User: The target is a YbaB/EbfC family DNA-binding protein from Pseudonocardiaceae: MAHYRDQRASALDYQRRLGEVAATATSPRRVVSVTVGGQGQVTDVSFPTGAYKRMAPAELASAILSTIAEARDKALDEAADLLAPMLPPGLDARQVMRGQADIGAVLPPEPPVVGLTEEEL

The starting nanobody, numbered sequentially along its chain, is: QVQLVESGGGLVQAGGSLRLSCAASRRTGEIYKMAWFRQAPGKEREFVAKIYWSDGDPTYGDSVKGRFTISRDKGKNTVYLQMDSLKPEDTAVYYCAAKYIIVSGGSVEFDIYWGQGTQVTVSS

The predicted pose of the binder on its target:
């Protein structure tokens, strides 16, 4: 009974906390700022300075793309940290979250590797 | 190509302090985050600390929380690890790592670079 109650409480807490994830990244020289939620959705894009007005369109597009990528990776880090306590030992939360769609289609499962890959960086 | 140059390692008494530095030579892309890892002989590599480059937001491994502080100087492309209250268990080769964001032709990639490591030895 106590074990089931603890697992259920952890799962409900994970869902609540995932819904609260909001990761923000800001580009160099504060040209653009992007906020991303726990499921990878972009929820805000802002231009905190006027710097975008003096940029070529290709330069601005690059800044936006890199800032979105940074914010999404940061949100993934936060969501993975929330998931990690609920996984069996030996499973990497980031790989589970990234790989679920890709792994199910193509490759035999690899053995779990404990937390030592460069992707954990 | 990016080169990471660590410095500041050495021999120190238990309870003492050291400050490690890692300077990144920059060619393309932007530093997204930098980190320190360590490896003691016969053990697996262990995460020590990371820092997001834009806002300086740090994360620490459990074994070093409260004793180590990571920081960065964006102007020098340098990350630092201040190590206080050192214990013999902190003896290891310390490695710097940097993760870059590269945007090319509408694509975004992450590249990771590693330093050669610097030895830290904490005596009893």

Reply: All structures and binding effects discussed here are computed predictions, not measurements.

User: What happens when the binder's aspartate 57 goes to leucine and alanine 98 to proline?

Reply: The design ranks lower, so the starting nanobody remains the running best. Asp57 in CDR2 only grazes target Lys74, as Ala98 in CDR3 does target Leu121. The mutant cannot be placed reliably, and these faint contacts don't explain why.

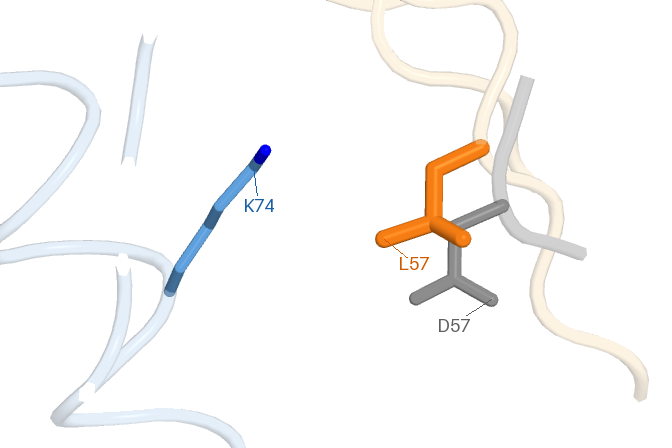
Aspartate 57 to leucine near target Lys74, with the old side chain gray, the new one orange and target residues blue. Each close-up shows one of several predicted models, with close polar atoms joined by dashes; some don't hold up in repeat predictions, and the text doesn't count them.

User: What about tyrosine 32 to leucine, in CDR1?

Reply: It is far superior by the score and becomes the running best. Tyr32 rests against target Glu70 and Asp73, hydrogen bonding to Asp73 and the Lys74 backbone. Leu32 keeps only the packing. The binder shifts: its Val108 leaves target Ala69, while its Tyr52 settles against target Glu70 and Asp73 and hydrogen bonds to the latter. The smaller side chain may let CDR2 sit better on this helix.

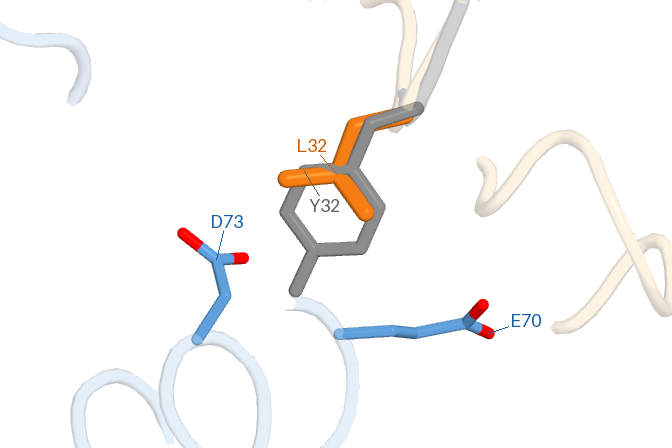
Tyrosine 32 to leucine beside target Glu70 and Asp73, with the old binder laid onto the new pose.

User: And serine 54 to arginine with isoleucine 101 to leucine?

Reply: The pair is predicted to stabilize the complex, and both mutations join the running best. In CDR2, Ser54 hydrogen bonds to target Glu70. The longer, positive Arg54 forms a salt bridge there, hydrogen bonds to target Ser66 and Thr67, and leans on Pro28. In CDR3, Leu101 keeps isoleucine's contact with target Ser66 and adds Ala69. The pose moves, separating framework Phe37 from target Leu121. Either mutation could contribute to the gain.

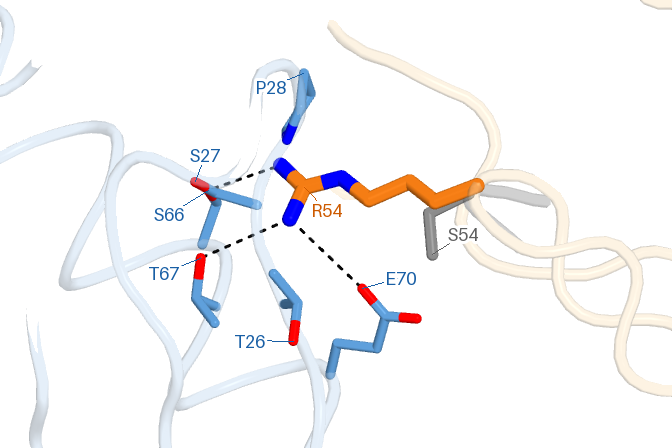
Serine 54 to arginine among target Pro28, Ser66, Thr67 and Glu70.

User: How does aspartate 55 to tyrosine fare?

Reply: It is computed to be unfavorable and is dropped. Asp55 in CDR2 forms a salt bridge with target Lys74, though it lies near the negative Glu70. Tyr55 instead meets target Thr26 and hydrogen bonds to the Ser27 backbone, which apparently fails to repay the lost charge pair.

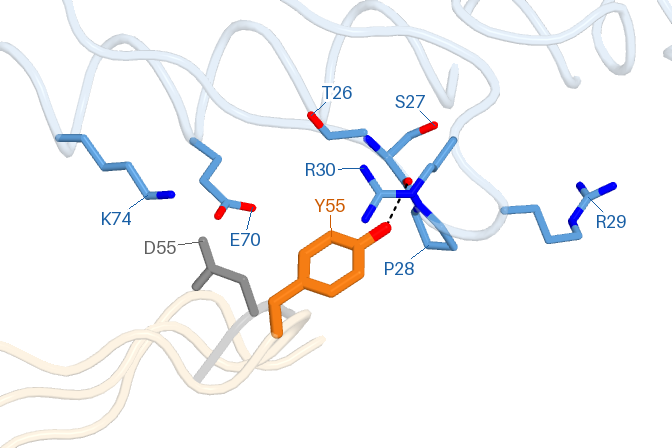
Aspartate 55 to tyrosine, with target Thr26, Ser27, Glu70 and Lys74.

User: What about aspartate 55 to glycine plus lysine 99 to tryptophan?

Reply: This design ranks far lower than the running best. It removes the side chain that pairs with target Lys74, along with CDR3's Lys99, which pairs with target Asp73 despite the nearby positive Arg98. No dependable pose emerges, and the effects of the mutations can't be separated.

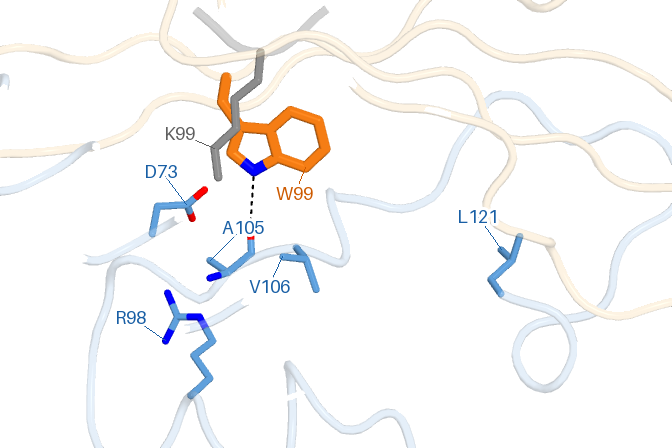
Lysine 99 to tryptophan, with target Asp73, Arg98 and Leu121.

User: What does leucine 101 to tryptophan do?

Reply: It is inferior by the score, so Leu101 stays. Tryptophan keeps the contacts with target Ser66 and Ala69 and reaches Glu70. The binder shifts, bringing its Lys33 against target Asp73 but breaking the hydrogen bond from its Arg54 to target Thr67. The bulky ring may disturb the fit of its neighbors.

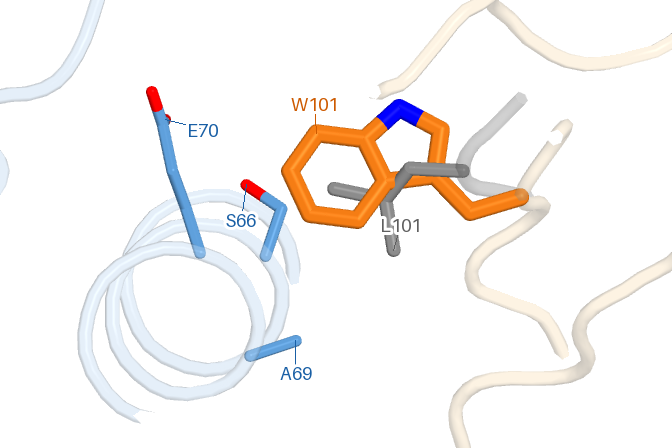
Leucine 101 to tryptophan beside target Ser66, Ala69 and Glu70.

User: And tyrosine 52 to phenylalanine, in CDR2?

Reply: That is predicted to be severely damaging and is not kept. Tyr52 hydrogen bonds to target Asp73, Asp77 and the Lys74 backbone. Phe52 still lies against Asp73 and Lys74, but those bonds vanish and the pose changes. Since only the hydroxyl is removed, its bonding to this acidic patch is probably what matters.

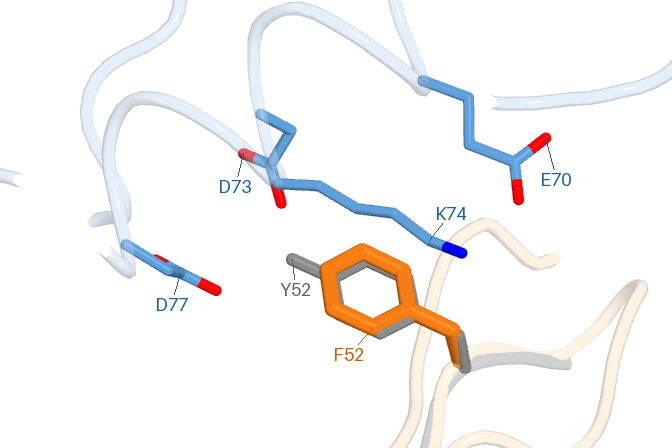
Tyrosine 52 to phenylalanine, with target Glu70, Asp73, Lys74 and Asp77.

User: How about leucine 32 to glutamine together with alanine 98 to lysine?

Reply: The combination is far inferior to the running best by the score. Leu32 sits against target Glu70 and Asp73, whereas Ala98 has no lasting contact. Both mutations put polar groups in place of nonpolar ones, but without a trustworthy pose the cause stays unclear.

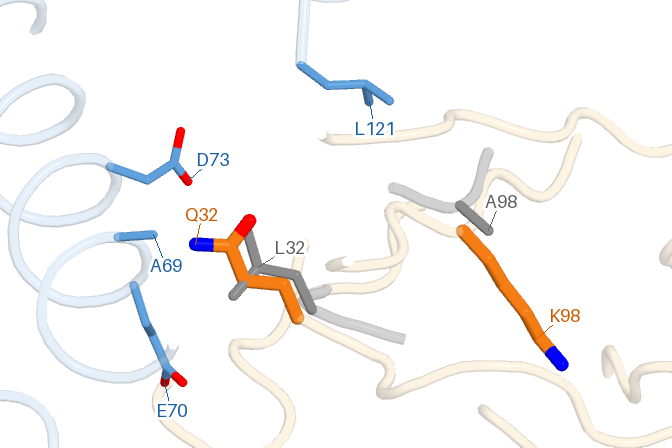
Leucine 32 to glutamine and alanine 98 to lysine, with target Ala69, Glu70, Asp73 and Leu121.

User: What about aspartate 55 to glycine alone?

Reply: It is predicted to destabilize the complex greatly, so Asp55 stays. Glycine gives up the salt bridge and merely brushes target Glu70 and Lys74. The loss spreads through CDR2: Asp57 loses its own salt bridge to target Lys74, Tyr52 its bond to that residue's backbone, and Arg54 its bond to target Thr67. Asp55 may therefore help hold the loop in shape. This mutation could also account for the earlier result with tryptophan 99, leaving that substitution's effect unknown.

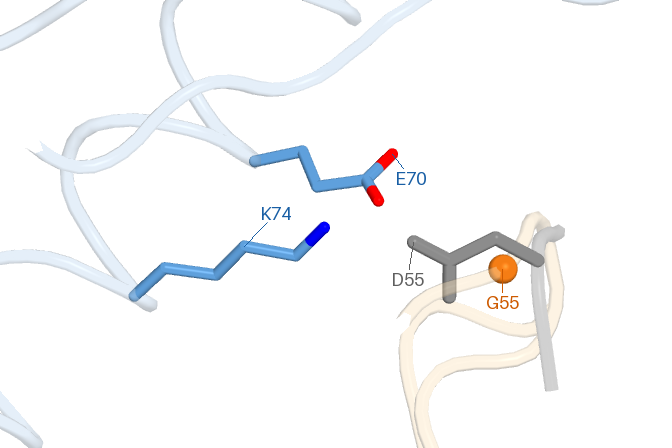
Aspartate 55 to glycine near target Glu70 and Lys74.

User: And lysine 33 to serine, in CDR1?

Reply: The design ranks far lower, leaving the running best unchanged. Lys33 forms salt bridges with target Asp73 and Asp77, while the short, neutral serine holds no steady contact. The binder moves, and framework Tyr95 meets target Pro111. These aspartates, a helical turn apart, seem to need a positive partner with reach.

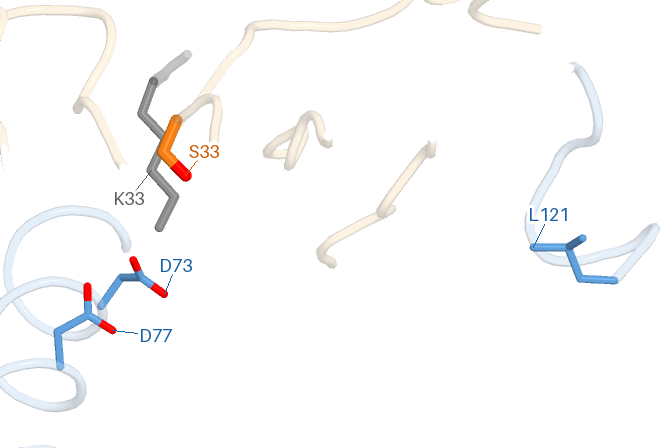
Lysine 33 to serine, with target Asp73, Asp77 and Leu121.

User: What does tyrosine 52 to isoleucine do?

Reply: It is computed to be highly unfavorable and is discarded. Isoleucine has neither the ring that lies on target Asp73 and Lys74 nor a hydroxyl to offer Asp73 and Asp77. That plausibly explains the result, though the mutant's placement is uncertain.

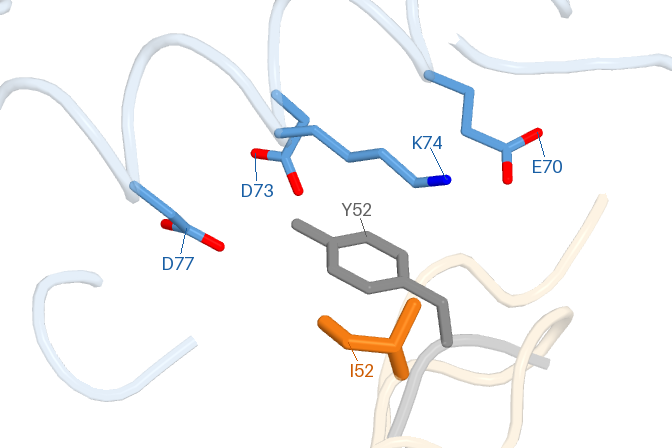
Tyrosine 52 to isoleucine near target Glu70, Asp73, Lys74 and Asp77.

User: How does arginine 54 to tyrosine compare?

Reply: It ranks far lower than the running best. Arg54 spans target Pro28, Ser66, Thr67 and Glu70, while the mutant has no convincing pose. A rigid, neutral ring cannot form the Glu70 salt bridge and may fit poorly between the target's loop and helix.

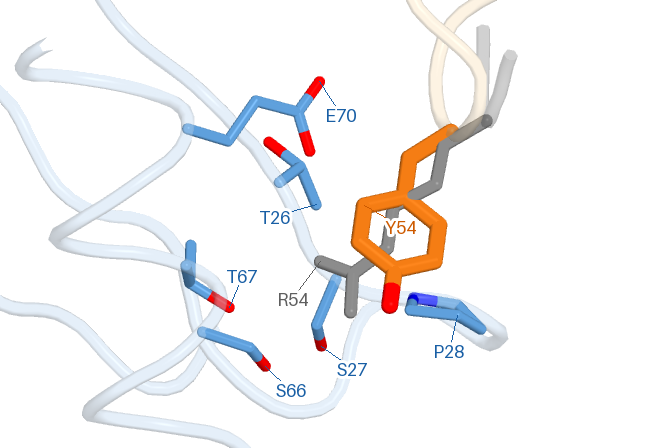
Arginine 54 to tyrosine among target Pro28, Ser66, Thr67 and Glu70.

User: What about tyrosine 52 to tryptophan with valine 103 to phenylalanine?

Reply: Together they are predicted to be very damaging, and neither is kept. Tyr52 bonds to target Asp73 and Asp77, and Val103 in CDR3 nestles against target Ser62, Leu65 and Ser66. Larger rings could crowd either site, but the modelled complex is too uncertain to tell which.

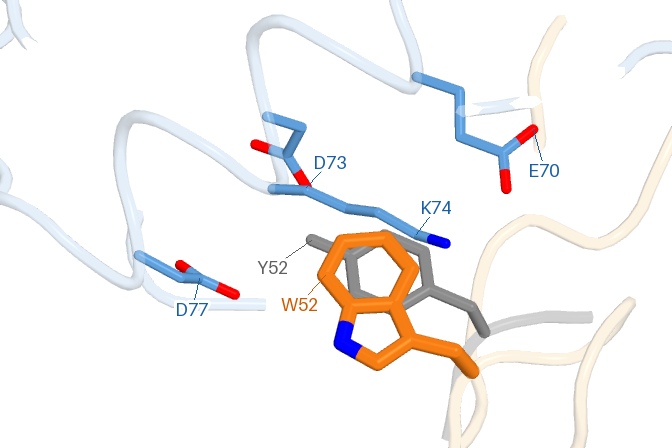
Tyrosine 52 to tryptophan beside target Glu70, Asp73, Lys74 and Asp77.

User: And aspartate 55 to threonine?

Reply: By the score it is far inferior to the running best. Its new contacts can't be determined with confidence. Like tyrosine and glycine, threonine lacks the negative charge that pairs with target Lys74, a likely common cause.

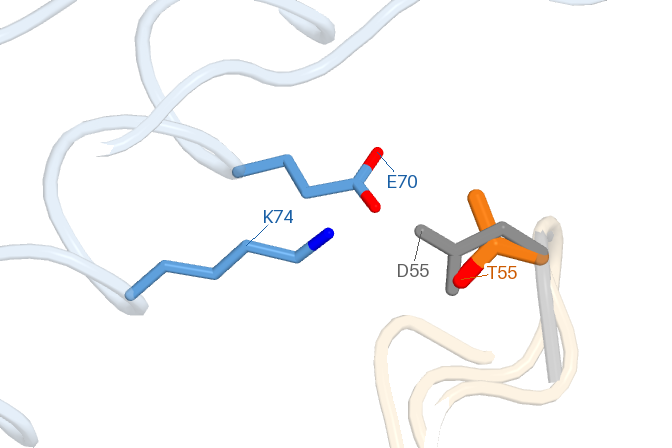
Aspartate 55 to threonine near target Glu70 and Lys74, with the variant laid onto the earlier design's pose.

User: What happens with arginine 54 to threonine?

Reply: The mutation is predicted to destabilize the complex, so Arg54 stays. Thr54 only skims target Thr26 and Glu70, losing arginine's salt bridge, hydrogen bonds and packing. Binder Lys33 and Lys99 also end up near the like-charged target Arg94. Arginine's length and charge both appear useful here.

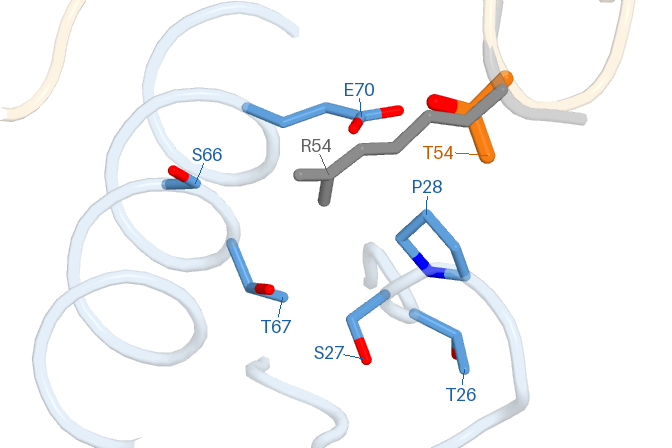
Arginine 54 to threonine, with target Thr26, Pro28, Ser66, Thr67 and Glu70.

User: Which design is best overall, and what does this target want from a binder?

Reply: The best carries tyrosine 32 to leucine, serine 54 to arginine and isoleucine 101 to leucine. It ranks far higher than the start, and its interface is predicted with moderate confidence.

Its sequence is: QVQLVESGGGLVQAGGSLRLSCAASRRTGEILKMAWFRQAPGKEREFVAKIYWRDGDPTYGDSVKGRFTISRDKGKNTVYLQMDSLKPEDTAVYYCAAKYLIVSGGSVEFDIYWGQGTQVTVSS

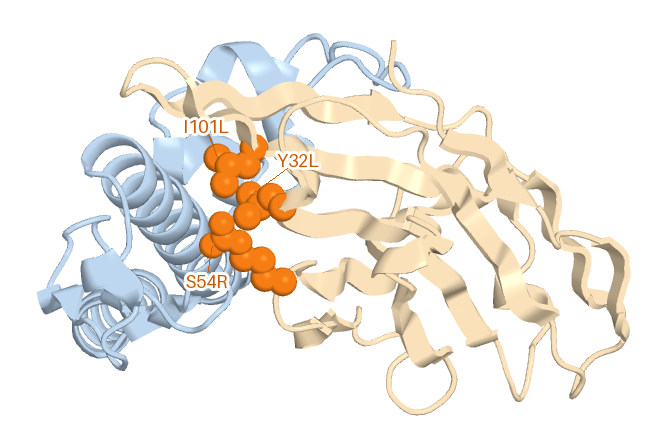
The whole final complex, with the target pale blue, the binder pale orange and the mutated side chains as orange spheres.

The predictions favor a binder that complements the charged helix face formed by target Glu70, Asp73, Lys74 and Asp77. That means a long, positive Lys33 and a hydroxyl-bearing Tyr52 for the target's aspartates, a far-reaching Arg54 for its Glu70, Ser66 and Thr67, and a negative Asp55 for its Lys74. Binder Lys50, Asp57 and Lys99 add salt bridges to target Asp77, Lys74 and Asp73 respectively, though no design isolates their value.

For packing, the predictions favor medium-sized nonpolar side chains, with leucine over tyrosine at binder position 32 and over tryptophan at 101. Binder Val103, Val108 and Phe110 cover the target helix from Ser62 to Ala69, and framework Tyr95 meets target Val114, but none is varied alone.

They disfavor removing the charges at binder positions 33, 54 and 55, losing the hydroxyl at 52, and adding bulk that gains a new contact at the expense of existing polar ones.